The target is a DUF424 family protein from Candidatus Lokiarchaeota archaeon.

Target sequence: MKVYIKLHNKPSGQVIAVCDADLLGKVIKTKKLSINVSTGFYKGELISIEEAINILKNASNFNIIGSNIIAAVVRNKIIPDTAILKINNIPLAMKFII

Starting antibody Fv, numbered sequentially along each chain: VH: EVQLVESGGGLVQPGGSLRLSCAASGYTFSDYVINWVRQAPGKGLEWVGDINTKTGKTNYNQNFKDRFTISRDKSKNTAYLQMNSLRAEDTAVYYCARTPKELFIGGMTYYWGQGTLVTVSS VL: DIQMTQSPSSLSASVGDRVTITCRASESTSIFGGYFRNWFQQKPGKAPKLLIYSGFNLQSGVPSRFSGSGSGTDFTLTISSLQPEDFATYYCHQLSIGSSAFGQGTKVEIK

A model of the two together, with the target as the first chain:
């Protein structure tokens, strides 16, 4: 199983964007909220979930979306259960450290 | 109970300096971030900057970075805002506000102090 | 450097009216897709009060007549049926890594 990963390096810090490969370019909506899985933010290198987990274990700031990557980060204790939001049954999580 | 109490406000001349304090109680100080936010009379909220109270790392609104310095003293559970080269437009109520150190999409909280007034006038 | 532009700057409304306040971020999307966007209510002489966090989440104790929505650079606060206690100033807010920004505020006044 493959995911897109993109590293956004800013003077204020690095943010890591990961999405399940099949979600790239999609818009996921409910009545209240819309998520654009935009290529500009998420389309980086295509890697295995195992490789993504090794990067995310040490990440301070990330934005991840998709059932496959989220299941893996939960299995590896990278995020608490309260960090997961589901939109149209698609899970996502976002973290940053100030 | 969580409390944030700002102090050190008052009247100061243009070009002067003033140090504000934000005394925190009712929680573990080093687990949170302290923000400084100001509000000029009749105007909106303006973020000044923040500090990670554990590491001392700061972030600033670029408009203030050259005149204002944020610091903390962990032994006193207190954050500070040092304001230098004060101008009339710096007249405002200054608030401190506590936010989580780790921010998750489902876990945001804000706790505000009551503010302290700074008046910059001749 | 994110700038938040709020619209309108003020409005007059009656109890029971539907009120919508719009906020536009200066950048198309934040690096978090705009999901660390908040709405605050402030009454004269009081500290701000968090109403909506992370785009649409109601803070504990906030009535369900408040809701948030949005996409891209634009997001809204809606009050479905204005109550007497809702006459206040409302601020949108966005967090980013290393910065934070408020809109200029929208004063909601009784008609």
């Amino acid at each position: 199983m493959k995911v897109y990963i993109k590293l956004h390096n800013k003077p204020s810090g690095q943010v890591i964007a990961v999405c399940d490969a099949d979600l790239l370019g999609k818009v996921i909506k409910t009545k209240k909220l819309s998520i654009n899985v935009s290529t500009g933010f998420y389309k980086g290198e295509l890697i295995s979930i195992e490789e993504a987990i090794n990067i995310l274990k040490n990440a301070s700031n990330f934005n991840i979306i998709g059932s496959n990557i989220i299941a893996a980060v939960v299995r590896n204790k990278i995020i608490p259960d309260t960090a997961i939001l589901k939109i149209n049954n698609i899970p996502l999580a976002m973290k940053f450290i100030i | 109970e969580v409390q944030l109490v700002e102090s050190g406000g008052g009247l100061v001349q243009p070009g002067g300096s003033l140090r504000l304090s934000c005394a925190a109680s009712g929680y573990t100080f080093s687990d949170y971030v302290i923000n400084w936010v100001r509000q000029a009379p009749g105007k909106g909220l303006e973020w000044v900057g923040d500090i990670n109270t554990k590491t001392g790392k700061t972030n600033y609104n670029q408009n203030f970075k050259d005149r204002f310095t944020i610091s903390r003293d962990k032994s006193k559970n207190t954050a500070y805002l040092q304001m230098n080269s004060l101008r009339a437009e710096d007249t405002a109520v200054y608030y401190c506000a506590r936010t989580p150190k780790e921010l998750f999409i489902g876990g945001m909280t804000y706790y505000w102090g009551q503010g302290t007034l700074v008046t910059v006038s001749s | 450097d994110i700038q938040m532009t709020q619209s309108p700057s003020s409005l007059s409304a009656s109890v029971g009216d539907r009120v919508t306040i719009t906020c536009r971020a200066s950048e198309s999307t934040s690096i978090f897709g705009g999901y660390f966007r908040n709405w605050f209510q402030q009454k004269p002489g009081k500290a701000p009060k968090l109403l909506i966090y992370s785009g649409f989440n109601l803070q504990s104790g906030v009535p369900s007549r408040f809701s948030g929505s949005g996409s891209g650079t634009d997001f809204t606060l809606t009050i479905s049926s204005l109550q007497p206690e809702d006459f206040a100033t409302y601020y949108c807010h966005q967090l980013s890594i290393g910065s934070s920004a408020f809109g200029q505020g929208t004063k909601v006044e009784i008609k």

Every structure and outcome here is a computed prediction, with nothing measured at the bench.

## Variant 1

Swapping light Ile31 to Ser and light Ser96 to Ala does essentially nothing to predicted binding. Ser31 gives up the isoleucine's packing on target Lys10 and Val15, while position 96 stays peripheral. Those contacts seem dispensable, and the starting design remains the parent.

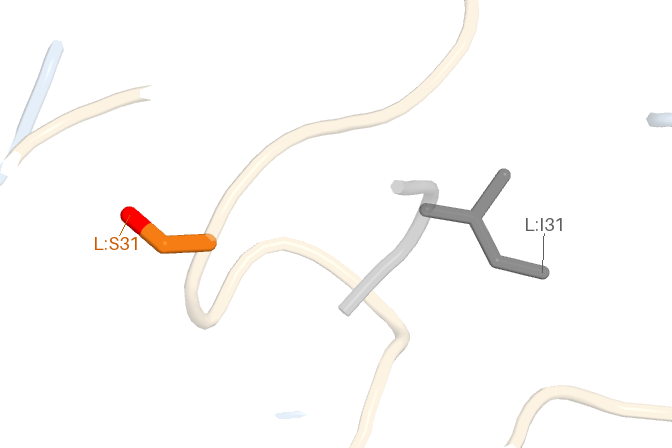
Light Ile31 to Ser, with the old binder overlaid on the new pose; old side chains are gray, new ones orange, and target residues, none close enough here, blue. Dashes in these pictures mark polar contacts in a single prediction; a bond that most other predictions lack is treated as absent in the text.

## Variant 2

With light Phe56 to Trp, the modelled hold on the target is about the same. The larger ring in CDR-L2 keeps target Leu33 and Leu85 and also reaches Ile87. There is apparently room for it but little reward, so the parent stays.

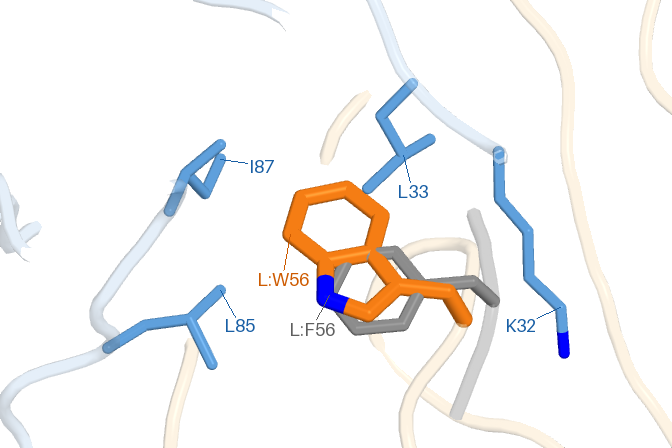
Light Phe56 to Trp, beside target Lys32, Leu33, Leu85 and Ile87.

## Variant 3

If heavy Gly106 to Ala and heavy Gly107 to Arg are introduced, binding is expected to improve. The CDR-H3 glycines offer the target almost nothing, whereas Ala106 packs against target Ala83 and Ile84 and Arg107 hydrogen-bonds to Thr82. Either addition, or a stiffer loop, could be responsible. This becomes the parent.

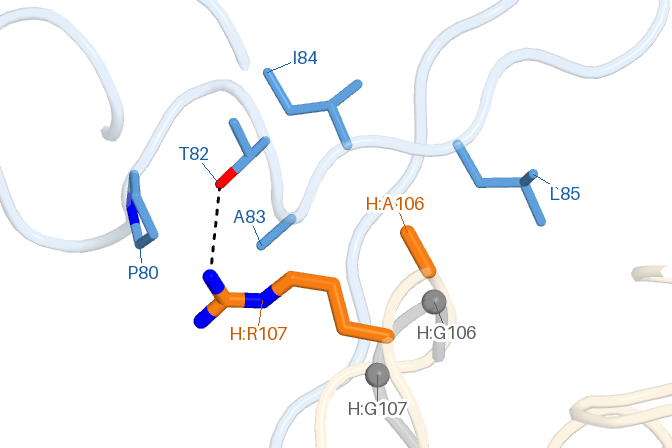
Heavy Gly106 to Ala and Gly107 to Arg, near target Thr82, Ala83 and Ile84.

## Variant 4

Heavy Ala106 to Pro with light Ile31 to Thr is predicted to bind more weakly than the parent. Pro106 leaves target Ala83 and Ile84, and Thr31 leaves Val15. Since variant 1 tolerates serine at 31, proline's restricted backbone is the likelier cause, though it is not tested alone. Neither swap is kept.

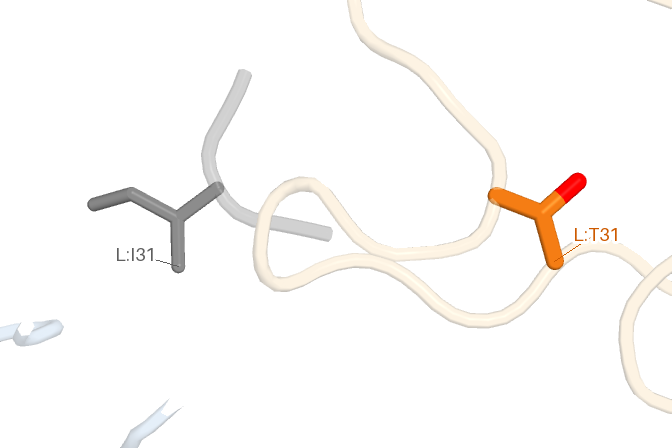
Light Ile31 to Thr, with the old binder overlaid on the new pose and no target residue near enough to draw.

## Variant 5

For heavy Pro100 to Ala, computed affinity is on par with the parent's. Both residues only graze target Ile98, and CDR-H3 does not appear to need proline's rigidity here. The parent is unchanged.

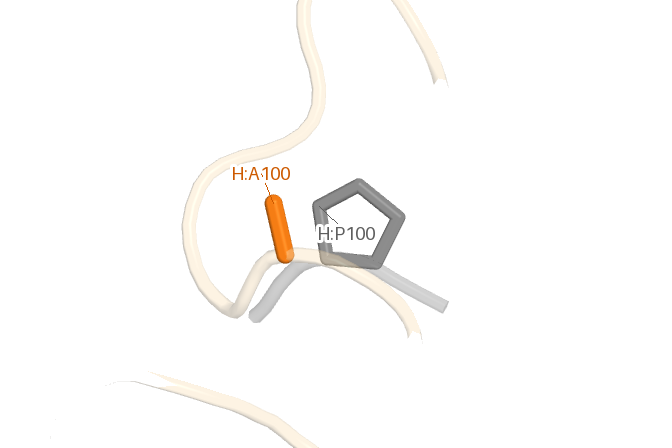
Heavy Pro100 to Ala, with no target residue near enough to draw.

## Variant 6

Swapping heavy Arg107 to Phe and light Ser96 to Leu makes little predicted difference. Phe107 trades the hydrogen bond to target Thr82 for packing on Thr82 and Ala83, while Leu96 stays at the margin. Nonpolar contact may substitute for the polar one. The parent stays.

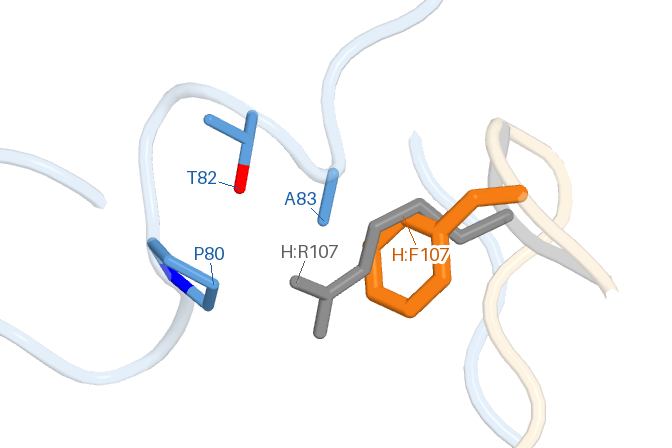
Heavy Arg107 to Phe, beside target Pro80, Thr82 and Ala83.

## Variant 7

With light Gly33 to Glu, the modelled hold is stronger. Glycine has no stable contact, but glutamate forms a salt bridge with target Lys10, and neighboring light Phe32 gains packing on target Phe62 and Asn63. The benefit may come from charge pairing or from a better seated CDR-L1. This is the new parent.

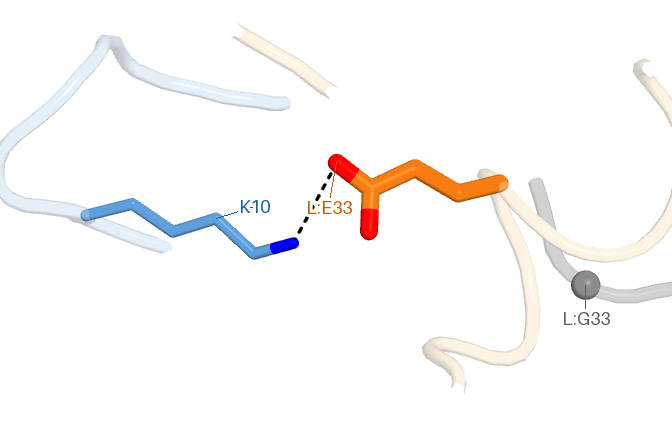
Light Gly33 to Glu, beside target Lys10.

## Variant 8

If light Ile97 to Leu is introduced, binding is expected to weaken. This CDR-L3 position keeps target Phe96 but exchanges packing on Ser12 for a backbone hydrogen bond to it. Isoleucine's branching near the backbone may fit better, although the contacts say little. Ile97 stays.

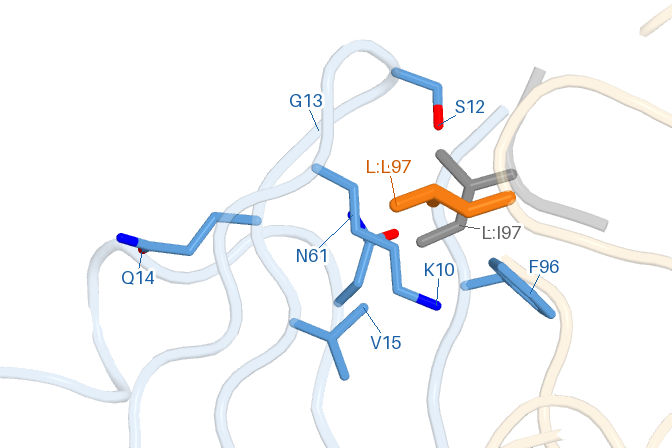
Light Ile97 to Leu, near target Ser12, Val15, Asn61 and Phe96.

## Variant 9

Heavy Ile105 to Met is predicted to bind more weakly than the parent. Methionine preserves the packing and backbone pairing with target Met94 and adds Leu85, so its own contacts do not explain the decline. Perhaps the β-branched isoleucine better supports an extended backbone against the target strand. The swap is dropped.

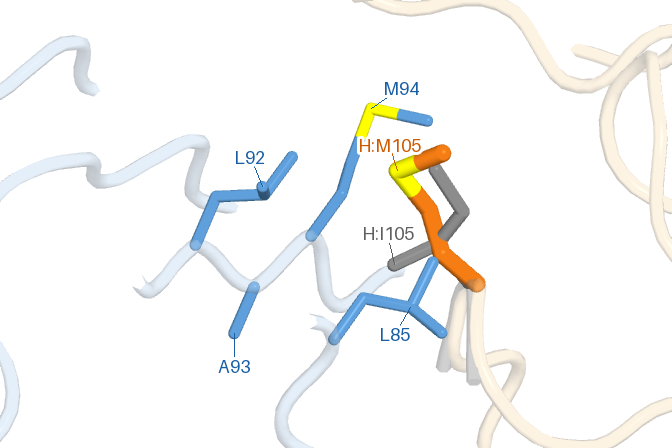
Heavy Ile105 to Met, among target Leu85, Leu92, Ala93 and Met94.

## Variant 10

For light Phe32 to Ser with light Phe56 to Tyr, computed affinity falls far below the parent's. Phe32 fills a patch formed by target Val15, Phe41, Asn61, Phe62, Asn63 and Phe96. Serine hydrogen-bonds to Asn63 but packs only on Phe41, while Tyr56 loses target Leu85. Emptying that largely hydrophobic patch is plausibly the main cost, though both swaps may contribute. Neither is kept.

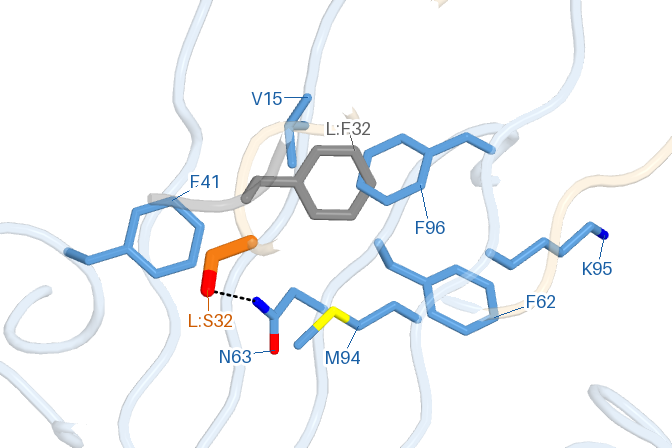
Light Phe32 to Ser, near target Val15, Phe41, Phe62, Asn63 and Phe96.

## Variant 11

Swapping light Glu33 to Gln and light Gly98 to Leu sharply reduces predicted binding. Neutral Gln33 loses the salt bridge to target Lys10, and Leu98 puts new bulk against target Ser12. Light Phe32 also slips off target Val15, Asn61 and Phe62. Either swap could be unsettling the light chain's fit, and the parent stays.

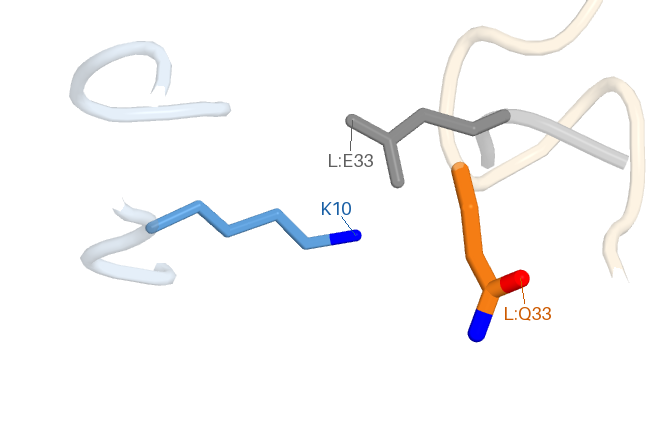
Light Glu33 to Gln, beside target Lys10.

## Variant 12

With heavy Ala106 to Met, the modelled hold is weaker. Methionine keeps target Ala83 and extends to Leu85, so lost contact is not the explanation. A long, flexible side chain may cost more to accommodate than it returns. Ala106 stays.

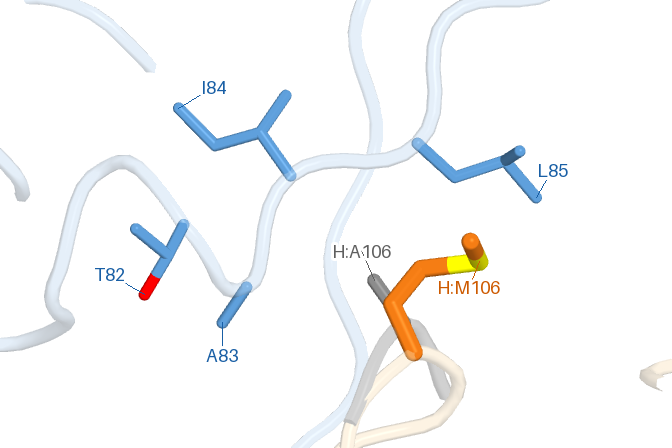
Heavy Ala106 to Met, beside target Thr82, Ala83, Ile84 and Leu85.

## Variant 13

If heavy Asn59 to Ser and light Phe32 to Ile are introduced, binding is expected to weaken. Position 59 loses only a glancing contact with target Ile98. Ile32 shifts toward target Ile35 and Met94, leaving Val15, Phe62 and Phe96, and light Glu33 loses its salt bridge. This suggests that the patch wants a broad ring as well as hydrophobicity. Both swaps are dropped.

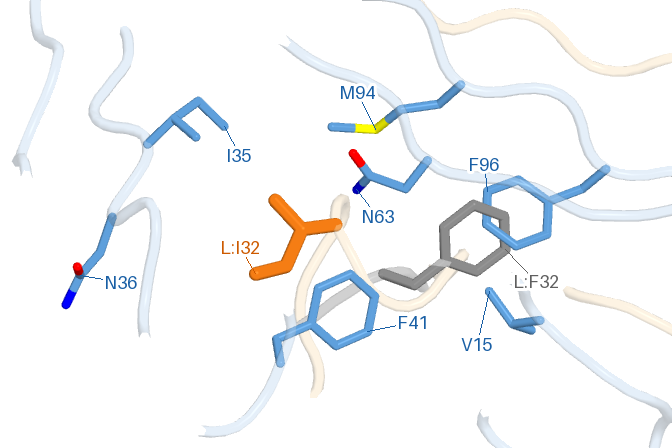
Light Phe32 to Ile, near target Ile35, Phe41, Asn63 and Met94.

## Variant 14

Heavy Asn52 to Tyr is predicted to bind about as strongly as the parent. By now this CDR-H2 asparagine only brushes target Ile98, and tyrosine finds no lasting contact. Gains and losses elsewhere appear to cancel, and the parent stays.

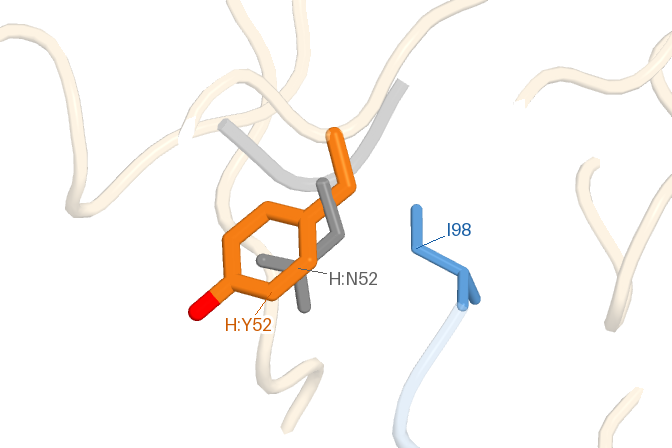
Heavy Asn52 to Tyr, near target Ile98.

## Variant 15

For heavy Leu103 to Val, computed affinity improves over the parent's. Valine keeps the same backbone pairing with target Phe96 and packing on Phe96 and Ile98, so the contacts do not explain the gain. Its preference for strand geometry may help. Light Glu33 loses its salt bridge to target Lys10, suggesting that this pair is not essential. The variant becomes the parent.

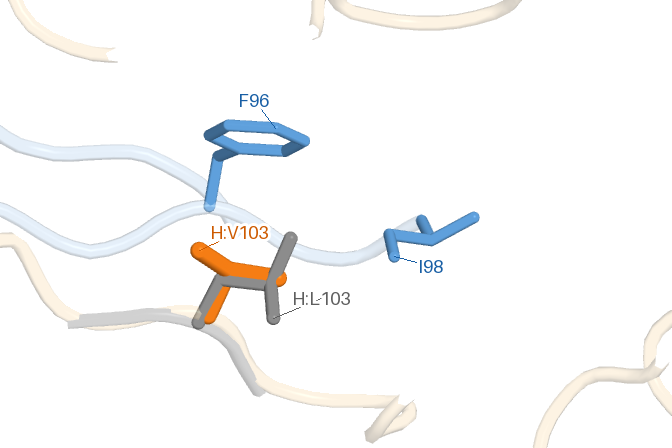
Heavy Leu103 to Val, against target Phe96 and Ile98.

## Variant 16

Swapping light Tyr35 to Gly greatly reduces predicted binding. The tyrosine covers target Leu33, Ile35 and Met94, and glycine has no side chain to replace it. Light Phe32 also loses target Val15 and Phe96, so the ring probably both buries hydrophobic surface and braces CDR-L1. Tyr35 stays.

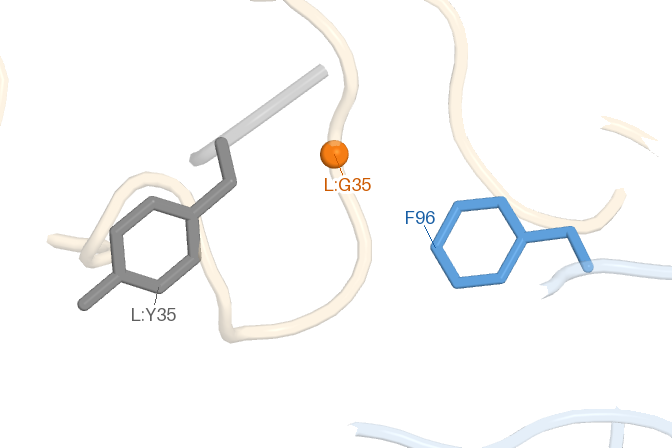
Light Tyr35 to Gly near target Phe96, with the old binder overlaid on the new pose.

## Variant 17

With light Phe36 to Ile, the modelled hold is far weaker. Isoleucine still touches target Met94 and Phe96, but light Phe32 loses target Val15 and Phe96, and light Tyr35 loses target Ile35. The flat ring seems to position its aromatic neighbors in a way isoleucine cannot. The swap is dropped.

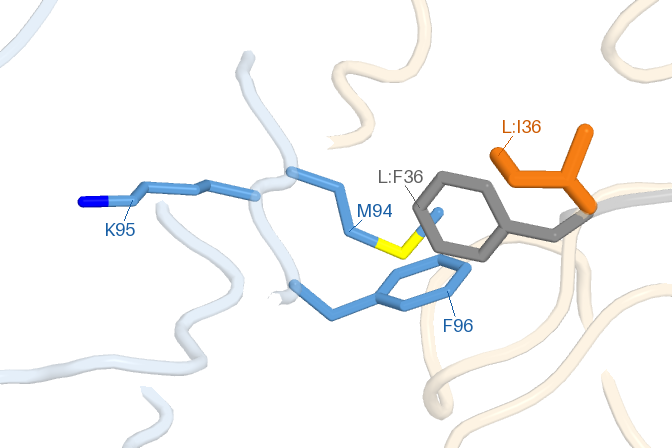
Light Phe36 to Ile, against target Met94, Lys95 and Phe96.

## Variant 18

If heavy Arg107 to Ser is introduced, binding is expected to weaken. The hydrogen bond to target Thr82 disappears with nothing in its place. Given that phenylalanine is tolerated in variant 6, reach probably matters more here than charge. Arg107 stays.

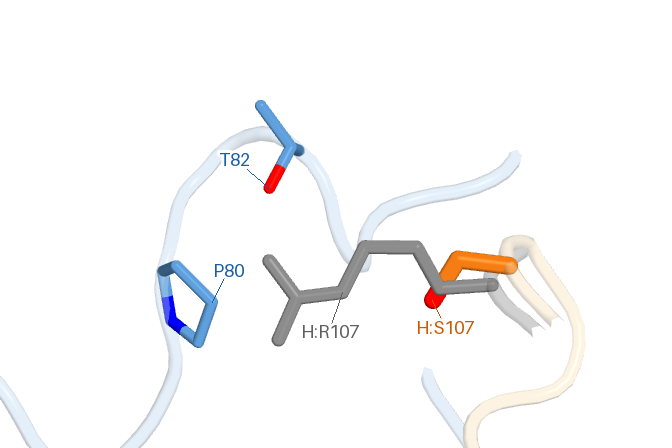
Heavy Arg107 to Ser, near target Pro80 and Thr82.

## Final design

The best design is variant 15, carrying heavy Val103, Ala106 and Arg107 and light Glu33. It is predicted to bind far better than the start, with a confidently modelled interface.

Final sequence: VH: EVQLVESGGGLVQPGGSLRLSCAASGYTFSDYVINWVRQAPGKGLEWVGDINTKTGKTNYNQNFKDRFTISRDKSKNTAYLQMNSLRAEDTAVYYCARTPKEVFIARMTYYWGQGTLVTVSS VL: DIQMTQSPSSLSASVGDRVTITCRASESTSIFEGYFRNWFQQKPGKAPKLLIYSGFNLQSGVPSRFSGSGSGTDFTLTISSLQPEDFATYYCHQLSIGSSAFGQGTKVEIK

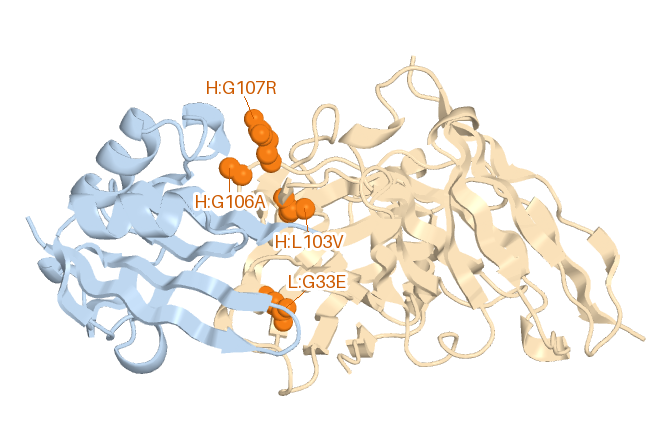
The whole final complex, with the target pale blue, the binder pale orange and side chains that differ from the start as orange spheres.

## What the target wants

The predictions favor a CDR-H3 that runs along the target's C-terminal strand, with heavy Lys101, Val103 and Ile105 pairing backbone to backbone with target Ile98, Phe96 and Met94. Heavy Glu102 forms a salt bridge with target Lys95, and heavy Phe104 packs on target Ile79, Pro80 and Ala83, though neither is varied. The preferred side chains are β-branched at heavy 103 and 105, small at 106, and long enough at 107 to reach target Thr82.

On the light chain, the predictions favor aromatic rings at 32, 35 and 36, covering the hydrophobic surface around target Val15, Ile35, Met94 and Phe96, with isoleucine at 97. Glutamate is favored at light 33, even though its salt bridge does not persist. Light 31, 56 and 96 and heavy 52 and 100 tolerate some change without gain.

The main things to avoid are replacing the CDR-L1 aromatics, putting methionine at heavy 105 or 106, and shortening heavy 107 to serine. Extra contacts alone do not reliably improve predicted binding.